# Nanobody variants against a Streptomyces isomerase

Target, an isomerase from Streptomyces (possibly a single domain of it): MPHAVVDYSDSLTGAFDRRAFALELHVLVAEILDTAIGNCKTRFHRLEESVVGEGTDGRAVVVHVELAIARGRTAQTKSRLTRAVLELVERHTAKAAGLEVHASVDVRDLGEAYTRSVAAL

Starting nanobody, numbered sequentially rather than by an antibody scheme: EVQLVESGGGVVQPGRSLRLSCAASGFTLSYYVMHWVRQAPGKGLEWIGNIGLAGITKYNPSLKSLVTISRDDSTNTLYLQMNSLRAEDTAIYYCARNDKFGSSTDPGYFAYWGKGTLVTVSS

Here is the predicted structure of the unmutated complex.
Amino acid sequence: MPHAVVDYSDSLTGAFDRRAFALELHVLVAEILDTAIGNCKTRFHRLEESVVGEGTDGRAVVVHVELAIARGRTAQTKSRLTRAVLELVERHTAKAAGLEVHASVDVRDLGEAYTRSVAAL
Amino acid sequence: EVQLVESGGGVVQPGRSLRLSCAASGFTLSYYVMHWVRQAPGKGLEWIGNIGLAGITKYNPSLKSLVTISRDDSTNTLYLQMNSLRAEDTAIYYCARNDKFGSSTDPGYFAYWGKGTLVTVSS
């Protein structure tokens, strides 16, 4: 049930291998949360426009990862998770020459009413 | 070129300890799930344990009290510490790497293997 949403500035599209990032992210998240890798899902939102701070640096770009995970993890586990995912983001954006990358990661608990299904139609 | 080279095998007496090394080249160890596997004479492959990207280790339940896996990222080297060795621990010991995105513990899915190092536990 871990869900990841990755918001990224459009100008990163050529420098950011989203499939490779998602697959590495799933291995990392499953390891830290002790869950099956098949439970991990990642979606990408390509940002039509992003503005950082005063909006004066045209090279400033955003990558934000929002994780939603099953309830019951400790603050220590969540901190380990966000730190590890941030390092992964930094590794995958290191080739964005000429850009100032503003990377962030946050984690929240899935709601108590969270429901899922898998169907092979 | 991806290479894995095990070392540290040899003849040891029962009850002793031994530390095996696996030197990796052509890739960064901490970017992959890394495994230790052994094959005793006349037997199939036995998964010993692994270490993940975050450095969290997992072990075969039957061996967990006897082995410790660690990794030194500065030397790109994987280790297997074995304690209280017994005759049944005589085997060829291999380090292996999952495919880039794999996490299976089934040796049939490991993409890269070392040549192995022989450990003989004998009086």

All structures and binding effects were model predictions, and experiments might show otherwise.

1. The first trial combined Y31R/G102N. In the starting binder, Tyr31 of CDR1 rested against target Arg91, while Gly102 of CDR3 had no consistent partner. Relative to that design, predicted affinity was raised, and the variant became the incumbent. Arg31 formed a salt bridge with target Glu24 and still lay against Arg91, despite their like charges; Asn102 only grazed target Val27. The new charge pair was a plausible source of the gain, but neither replacement was tested alone.

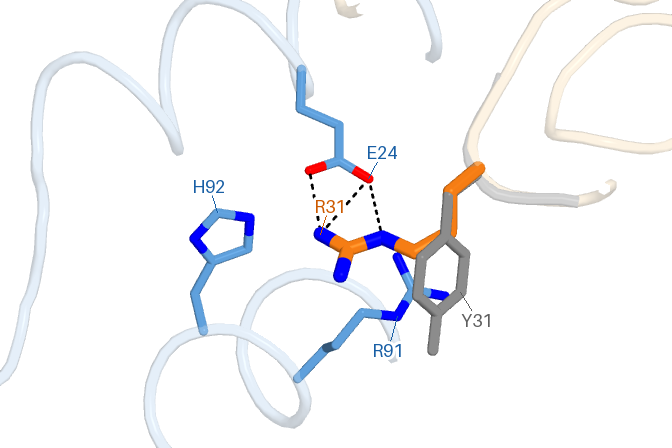
Y31R beside target Glu24, Arg91 and His92, with the old side chain in gray, the new one in orange and target residues in blue. Each close-up shows one of several predicted models, with close polar atoms joined by dashes; the description keeps to bonds found in a majority of the models.

2. R31D/I56M changed binder Arg31, the partner of target Glu24 and Arg91, together with Ile56 of CDR2, which lay against target Glu31, Ile32 and Arg80 and made a backbone hydrogen bond to Glu31. The predicted binding outlook was strongly negative. The variant could not be placed reliably on the target. Aspartate may have been repelled by Glu24, and flexible methionine may have fitted less well than branched isoleucine, but the two effects could not be separated.

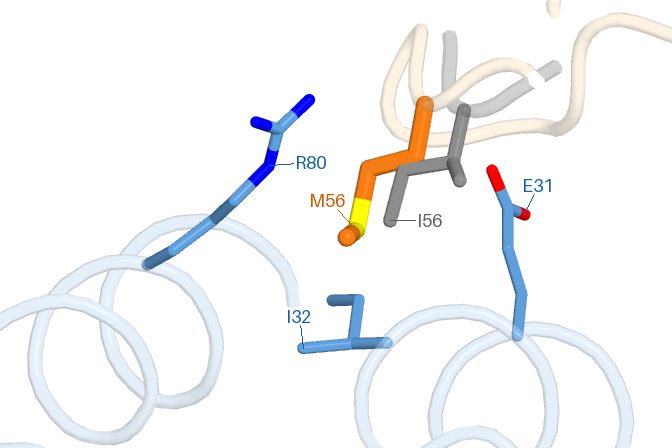
I56M with target Glu31, Ile32 and Arg80.

3. G52N added a side chain at binder Gly52, a CDR2 residue in marginal contact with target Glu31. The variant was predicted to be strongly affinity-lowering. No dependable bound arrangement emerged. Glycine takes up little room and permits unusual backbone angles, and either property may have helped the adjoining CDR2 residues approach the target helix.

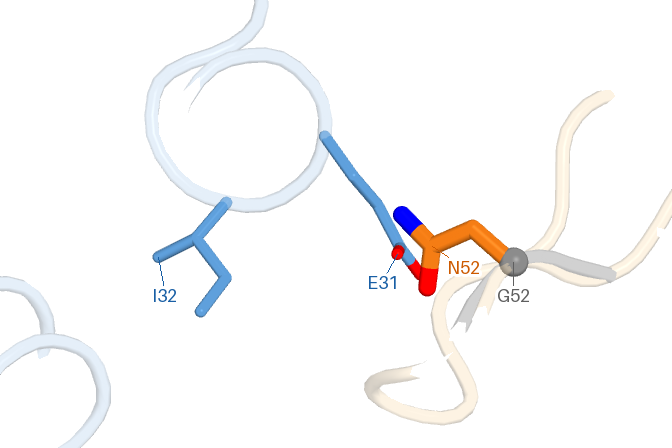
G52N superimposed on the incumbent's pose, with target Glu31 and Ile32.

4. R31D/G52I reversed the charge of binder Arg31, which paired with target Glu24, and enlarged binder Gly52 beside target Glu31. The call on predicted binding was far worse. The model did not settle on a trustworthy complex. Repulsion at position 31 and crowding at position 52 were both consistent with the preceding trials, although neither could be singled out.

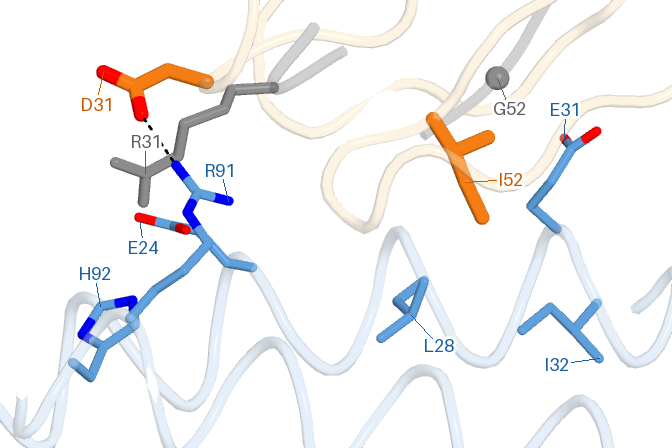
R31D/G52I with target Glu24, Leu28, Glu31, Ile32, Arg91 and His92.

5. N102S shortened binder Asn102, the CDR3 residue that grazed target Val27. Relative to the incumbent, computed affinity was raised, and Ser102 was carried forward with Arg31. Serine touched Val27 just as lightly, so the contacts did not explain the gain. A smaller polar side chain may have suited the conformation of the loop.

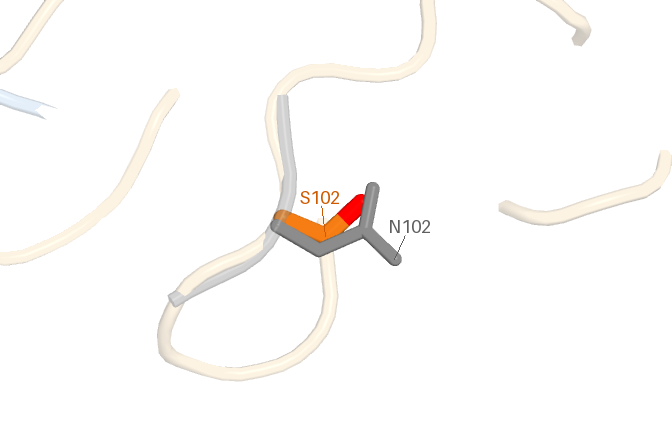
N102S, with no target residue near enough to be drawn.

6. F101Y added a hydroxyl to binder Phe101, whose ring extended from CDR3 onto the helical target residues Ala20, Leu23 and Glu24. The modelled binding outlook was positive, and Tyr101 joined Arg31 and Ser102 in the incumbent. Tyrosine kept the contacts with Leu23 and Glu24 but lost that with Ala20. Its more polar ring may have suited a partly charged surface, though no new hydrogen bond appeared to account for the result.

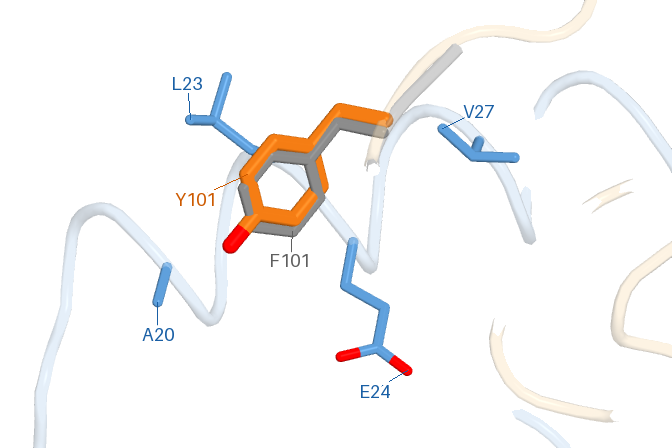
F101Y with target Ala20, Leu23, Glu24 and Val27.

7. I56D placed a carboxylate where binder Ile56 had lain against target Glu31, Ile32 and Arg80. The prediction classed this variant as strongly affinity-lowering. Its position on the target was uncertain. Although Arg80 offered a possible charge partner, the short acidic side chain probably gave up nonpolar contact with Ile32 and may also have been repelled by Glu31.

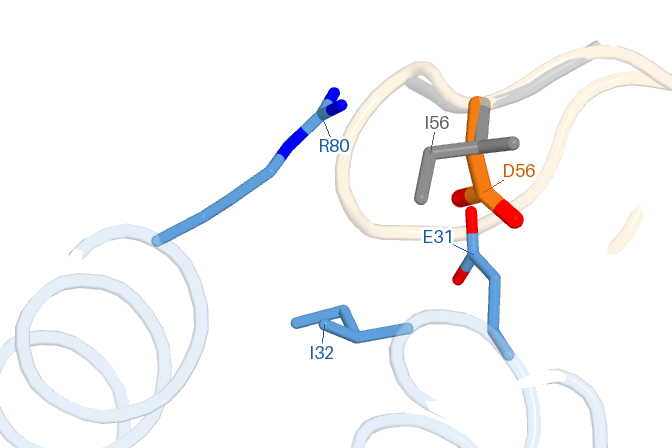
I56D overlaid on the incumbent's pose, with target Glu31, Ile32 and Arg80.

8. A54Q lengthened binder Ala54 in CDR2, which touched target Ile32 and made backbone hydrogen bonds to Glu31 and Arg80. Predicted binding was judged worse. Gln54 spread across target Leu28, Glu31, Ile32 and Ala84 and kept the bond to Glu31, but the bond to Arg80 disappeared. The larger side chain may have shifted the loop backbone, at a cost that broader contact did not repay.

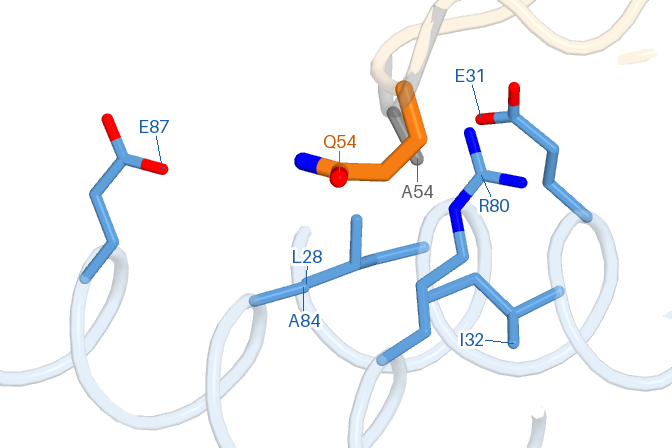
A54Q with target Leu28, Glu31, Ile32, Arg80, Ala84 and Glu87.

9. R31P replaced binder Arg31, which bridged to target Glu24 and leaned on Arg91. Compared with the incumbent, expected affinity was greatly lowered. Pro31 retained only a glancing contact with Glu24. Proline could supply neither the charge nor the reach of arginine, and its ring may also have distorted CDR1, so the decline could not be assigned to the salt bridge alone.

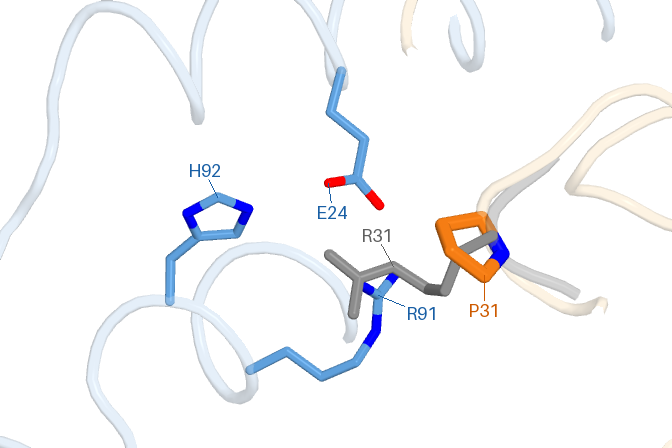
R31P with target Glu24, Arg91 and His92.

10. G52L/S103F introduced large hydrophobic side chains at two lightly engaged binder positions: Gly52, near target Glu31, and Ser103 of CDR3, near target Ile37. The computed outlook for binding was strongly negative. No reliable complex was obtained. The result agreed with a need for glycine at position 52, as suggested by G52N, but a contribution from Phe103 could not be excluded.

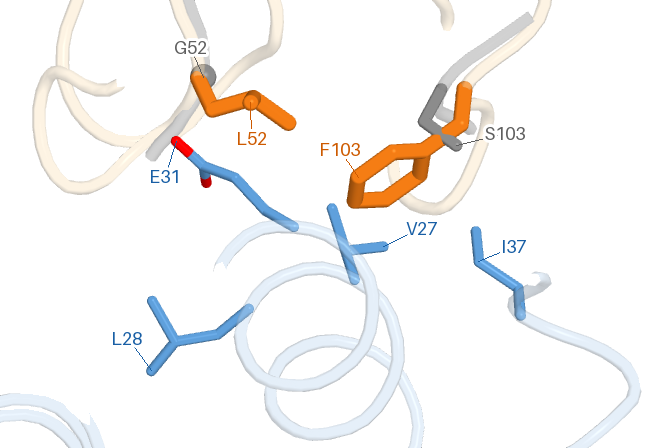
G52L/S103F superimposed on the incumbent's pose, with target Val27, Leu28, Glu31 and Ile37.

11. A54K put a long, positively charged side chain in place of binder Ala54, which contacted target Ile32 and had backbone hydrogen bonds with Glu31 and Arg80. The variant was modelled as strongly affinity-lowering. It had no well-defined placement on the target. Taken with A54Q, this suggested limited room at position 54, with lysine perhaps paying a further cost for bringing charge close to Ile32 and Arg80.

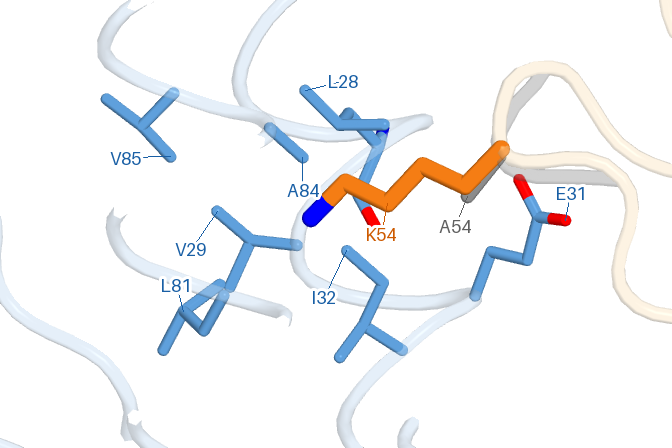
A54K overlaid on the incumbent's pose, with target Leu28, Val29, Glu31, Ile32, Leu81, Ala84 and Val85.

12. G55D/S103L altered binder Gly55 of CDR2, which made a backbone hydrogen bond to target Glu31, and binder Ser103, which brushed target Ile37. The call on computed binding was worse. Leu103 settled against target Val27, Ala30, Glu31 and Ile37, whereas Asp55 lost the hydrogen bond and scarcely met Glu31. An acid beside that glutamate may have outweighed any benefit from the leucine, but the individual effects remained unknown.

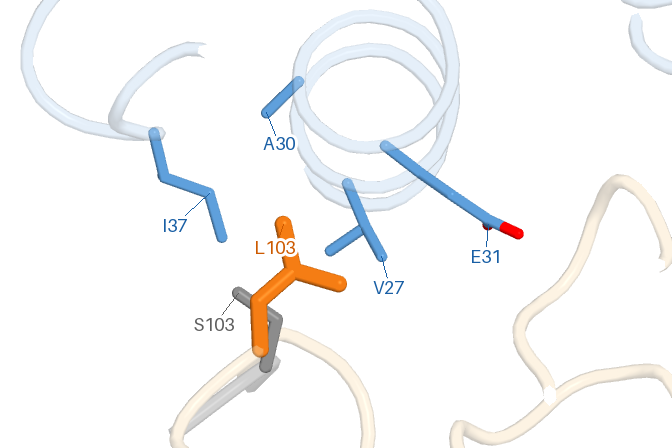
S103L with target Val27, Ala30, Glu31 and Ile37.

13. I56N substituted a neutral amide for binder Ile56 at its contact with target Glu31, Ile32 and Arg80. Predicted affinity fell far below that of the incumbent. The bound geometry could not be assigned with confidence. Because asparagine fared much as aspartate had, negative charge was unlikely to be the whole explanation for I56D; loss of nonpolar surface fitted both results.

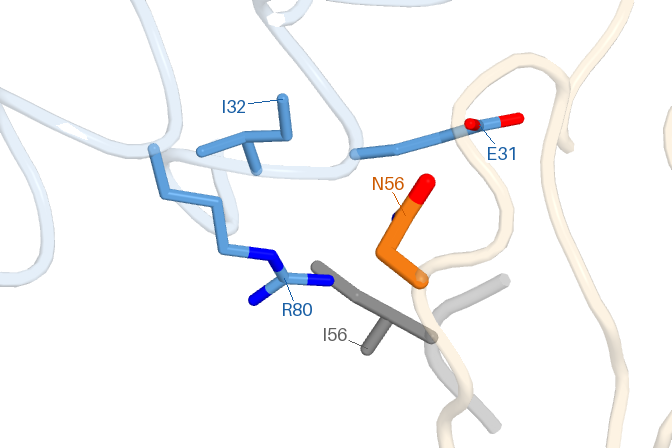
I56N with target Glu31, Ile32 and Arg80.

14. L53N introduced a polar side chain at binder Leu53, the CDR2 residue that covered target Val27 and Leu28 and made a backbone hydrogen bond to Glu31. The expected binding outlook was strongly negative. Asn53 kept the hydrogen bond but lost both hydrophobic contacts, while binder Lys100 came to rest against target Glu24. The nonpolar contact with Val27 and Leu28 therefore appeared to be a major contribution, for which the backbone bond could not compensate.

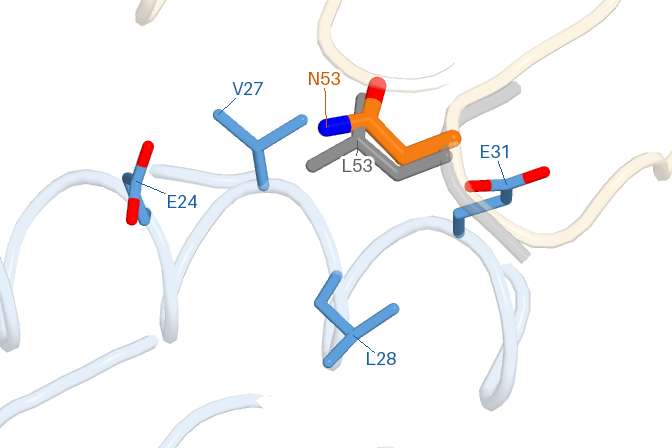
L53N with target Glu24, Val27, Leu28 and Glu31.

15. I56K exchanged binder Ile56, seated against target Glu31, Ile32 and Arg80, for lysine. The variant was predicted to be affinity-lowering. Lys56 preserved both the packing and the backbone hydrogen bond with Glu31, but no longer engaged Ile32 or Arg80 and formed no salt bridge. Its methylene chain may have partly stood in for isoleucine, which would explain a milder loss than with aspartate or asparagine.

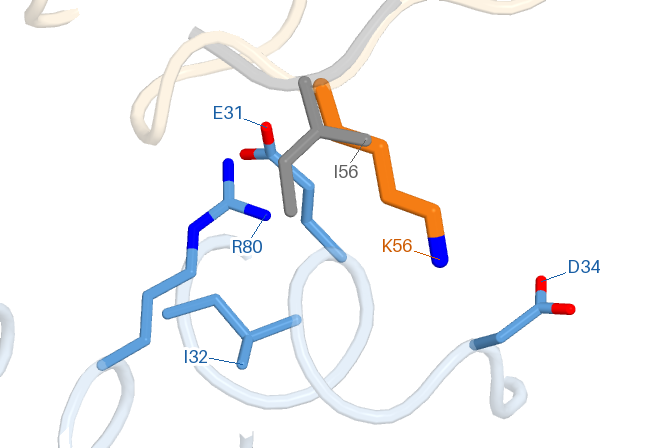
I56K with target Glu31, Ile32, Asp34 and Arg80.

16. L53K placed lysine where binder Leu53 had covered target Val27 and Leu28. Modelled binding was judged far worse. Lys53 held on to Val27 and the backbone bond to target Glu31 but lost Leu28, and the salt bridge between binder Arg31 and target Glu24 also disappeared. As with asparagine, a polar group was probably a poor match for this hydrophobic patch.

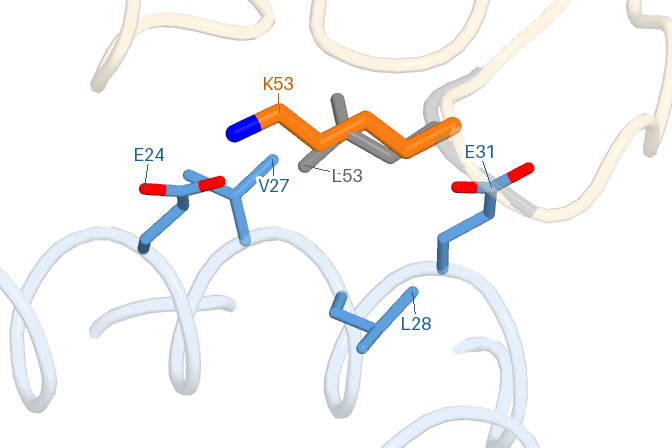
L53K with target Glu24, Val27, Leu28 and Glu31.

17. L53I moved the branch point of binder Leu53, the side chain lying over target Val27 and Leu28. Predicted affinity was neither appreciably raised nor lowered, and the incumbent was retained. Ile53 preserved both contacts and the backbone bond to target Glu31. Elsewhere, binder Ala54 gained packing against Glu31, and binder Arg31 lost its salt bridge to target Glu24. Hydrophobic character thus seemed to matter more than exact shape at position 53, and the salt bridge was either dispensable here or offset by the new contact.

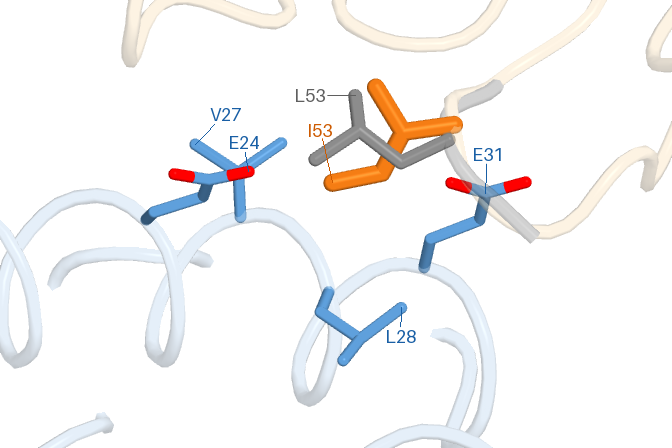
L53I with target Glu24, Val27, Leu28 and Glu31.

The best design of the series carried Y31R/F101Y/G102S. Its predicted binding was far better than that of the starting nanobody, and its interface was modelled with moderate confidence.

Final sequence: EVQLVESGGGVVQPGRSLRLSCAASGFTLSRYVMHWVRQAPGKGLEWIGNIGLAGITKYNPSLKSLVTISRDDSTNTLYLQMNSLRAEDTAIYYCARNDKYSSSTDPGYFAYWGKGTLVTVSS

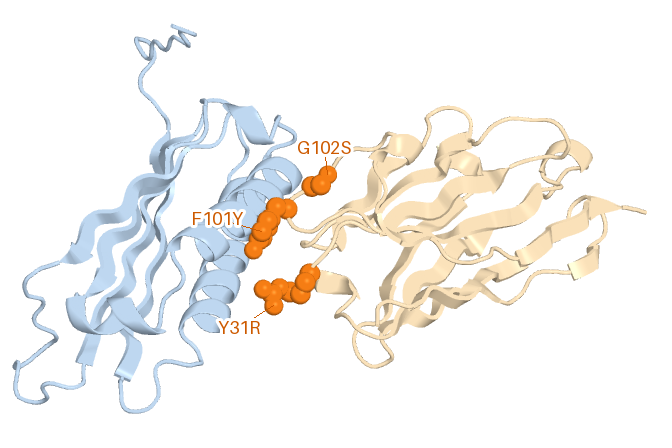
The whole final complex, with the target in pale blue, the binder in pale orange and the side chains that differ from the start as orange spheres.

The predictions favored a binder whose CDR2 lay close against the target helix bearing Glu31, with binder residues 53 to 56 making backbone hydrogen bonds to that glutamate. Position 53 called for leucine or isoleucine over target Val27 and Leu28. Position 54 did best with a small alanine, and position 56 with a hydrophobic isoleucine against target Ile32 and Arg80. Glycine was preferred at position 52 and, on the weaker evidence of a paired replacement, at position 55. Binder Lys58 formed a salt bridge with target Asp34 but was never varied.

Around this core, the predictions favored tyrosine at binder position 101 against target Leu23 and Glu24, serine at 102, and arginine at 31 near target Glu24 and Arg91, although arginine's advantage over tyrosine was not isolated. They disfavored added bulk at 52 or 54, polar or charged side chains at 53 or 56, and proline at 31. Aspartate at 31 or 55, close to target glutamates, also appeared unfavorable, though it was tested only alongside other replacements. Broader side-chain contact did not improve predicted binding in the variants that lost a CDR2 backbone hydrogen bond.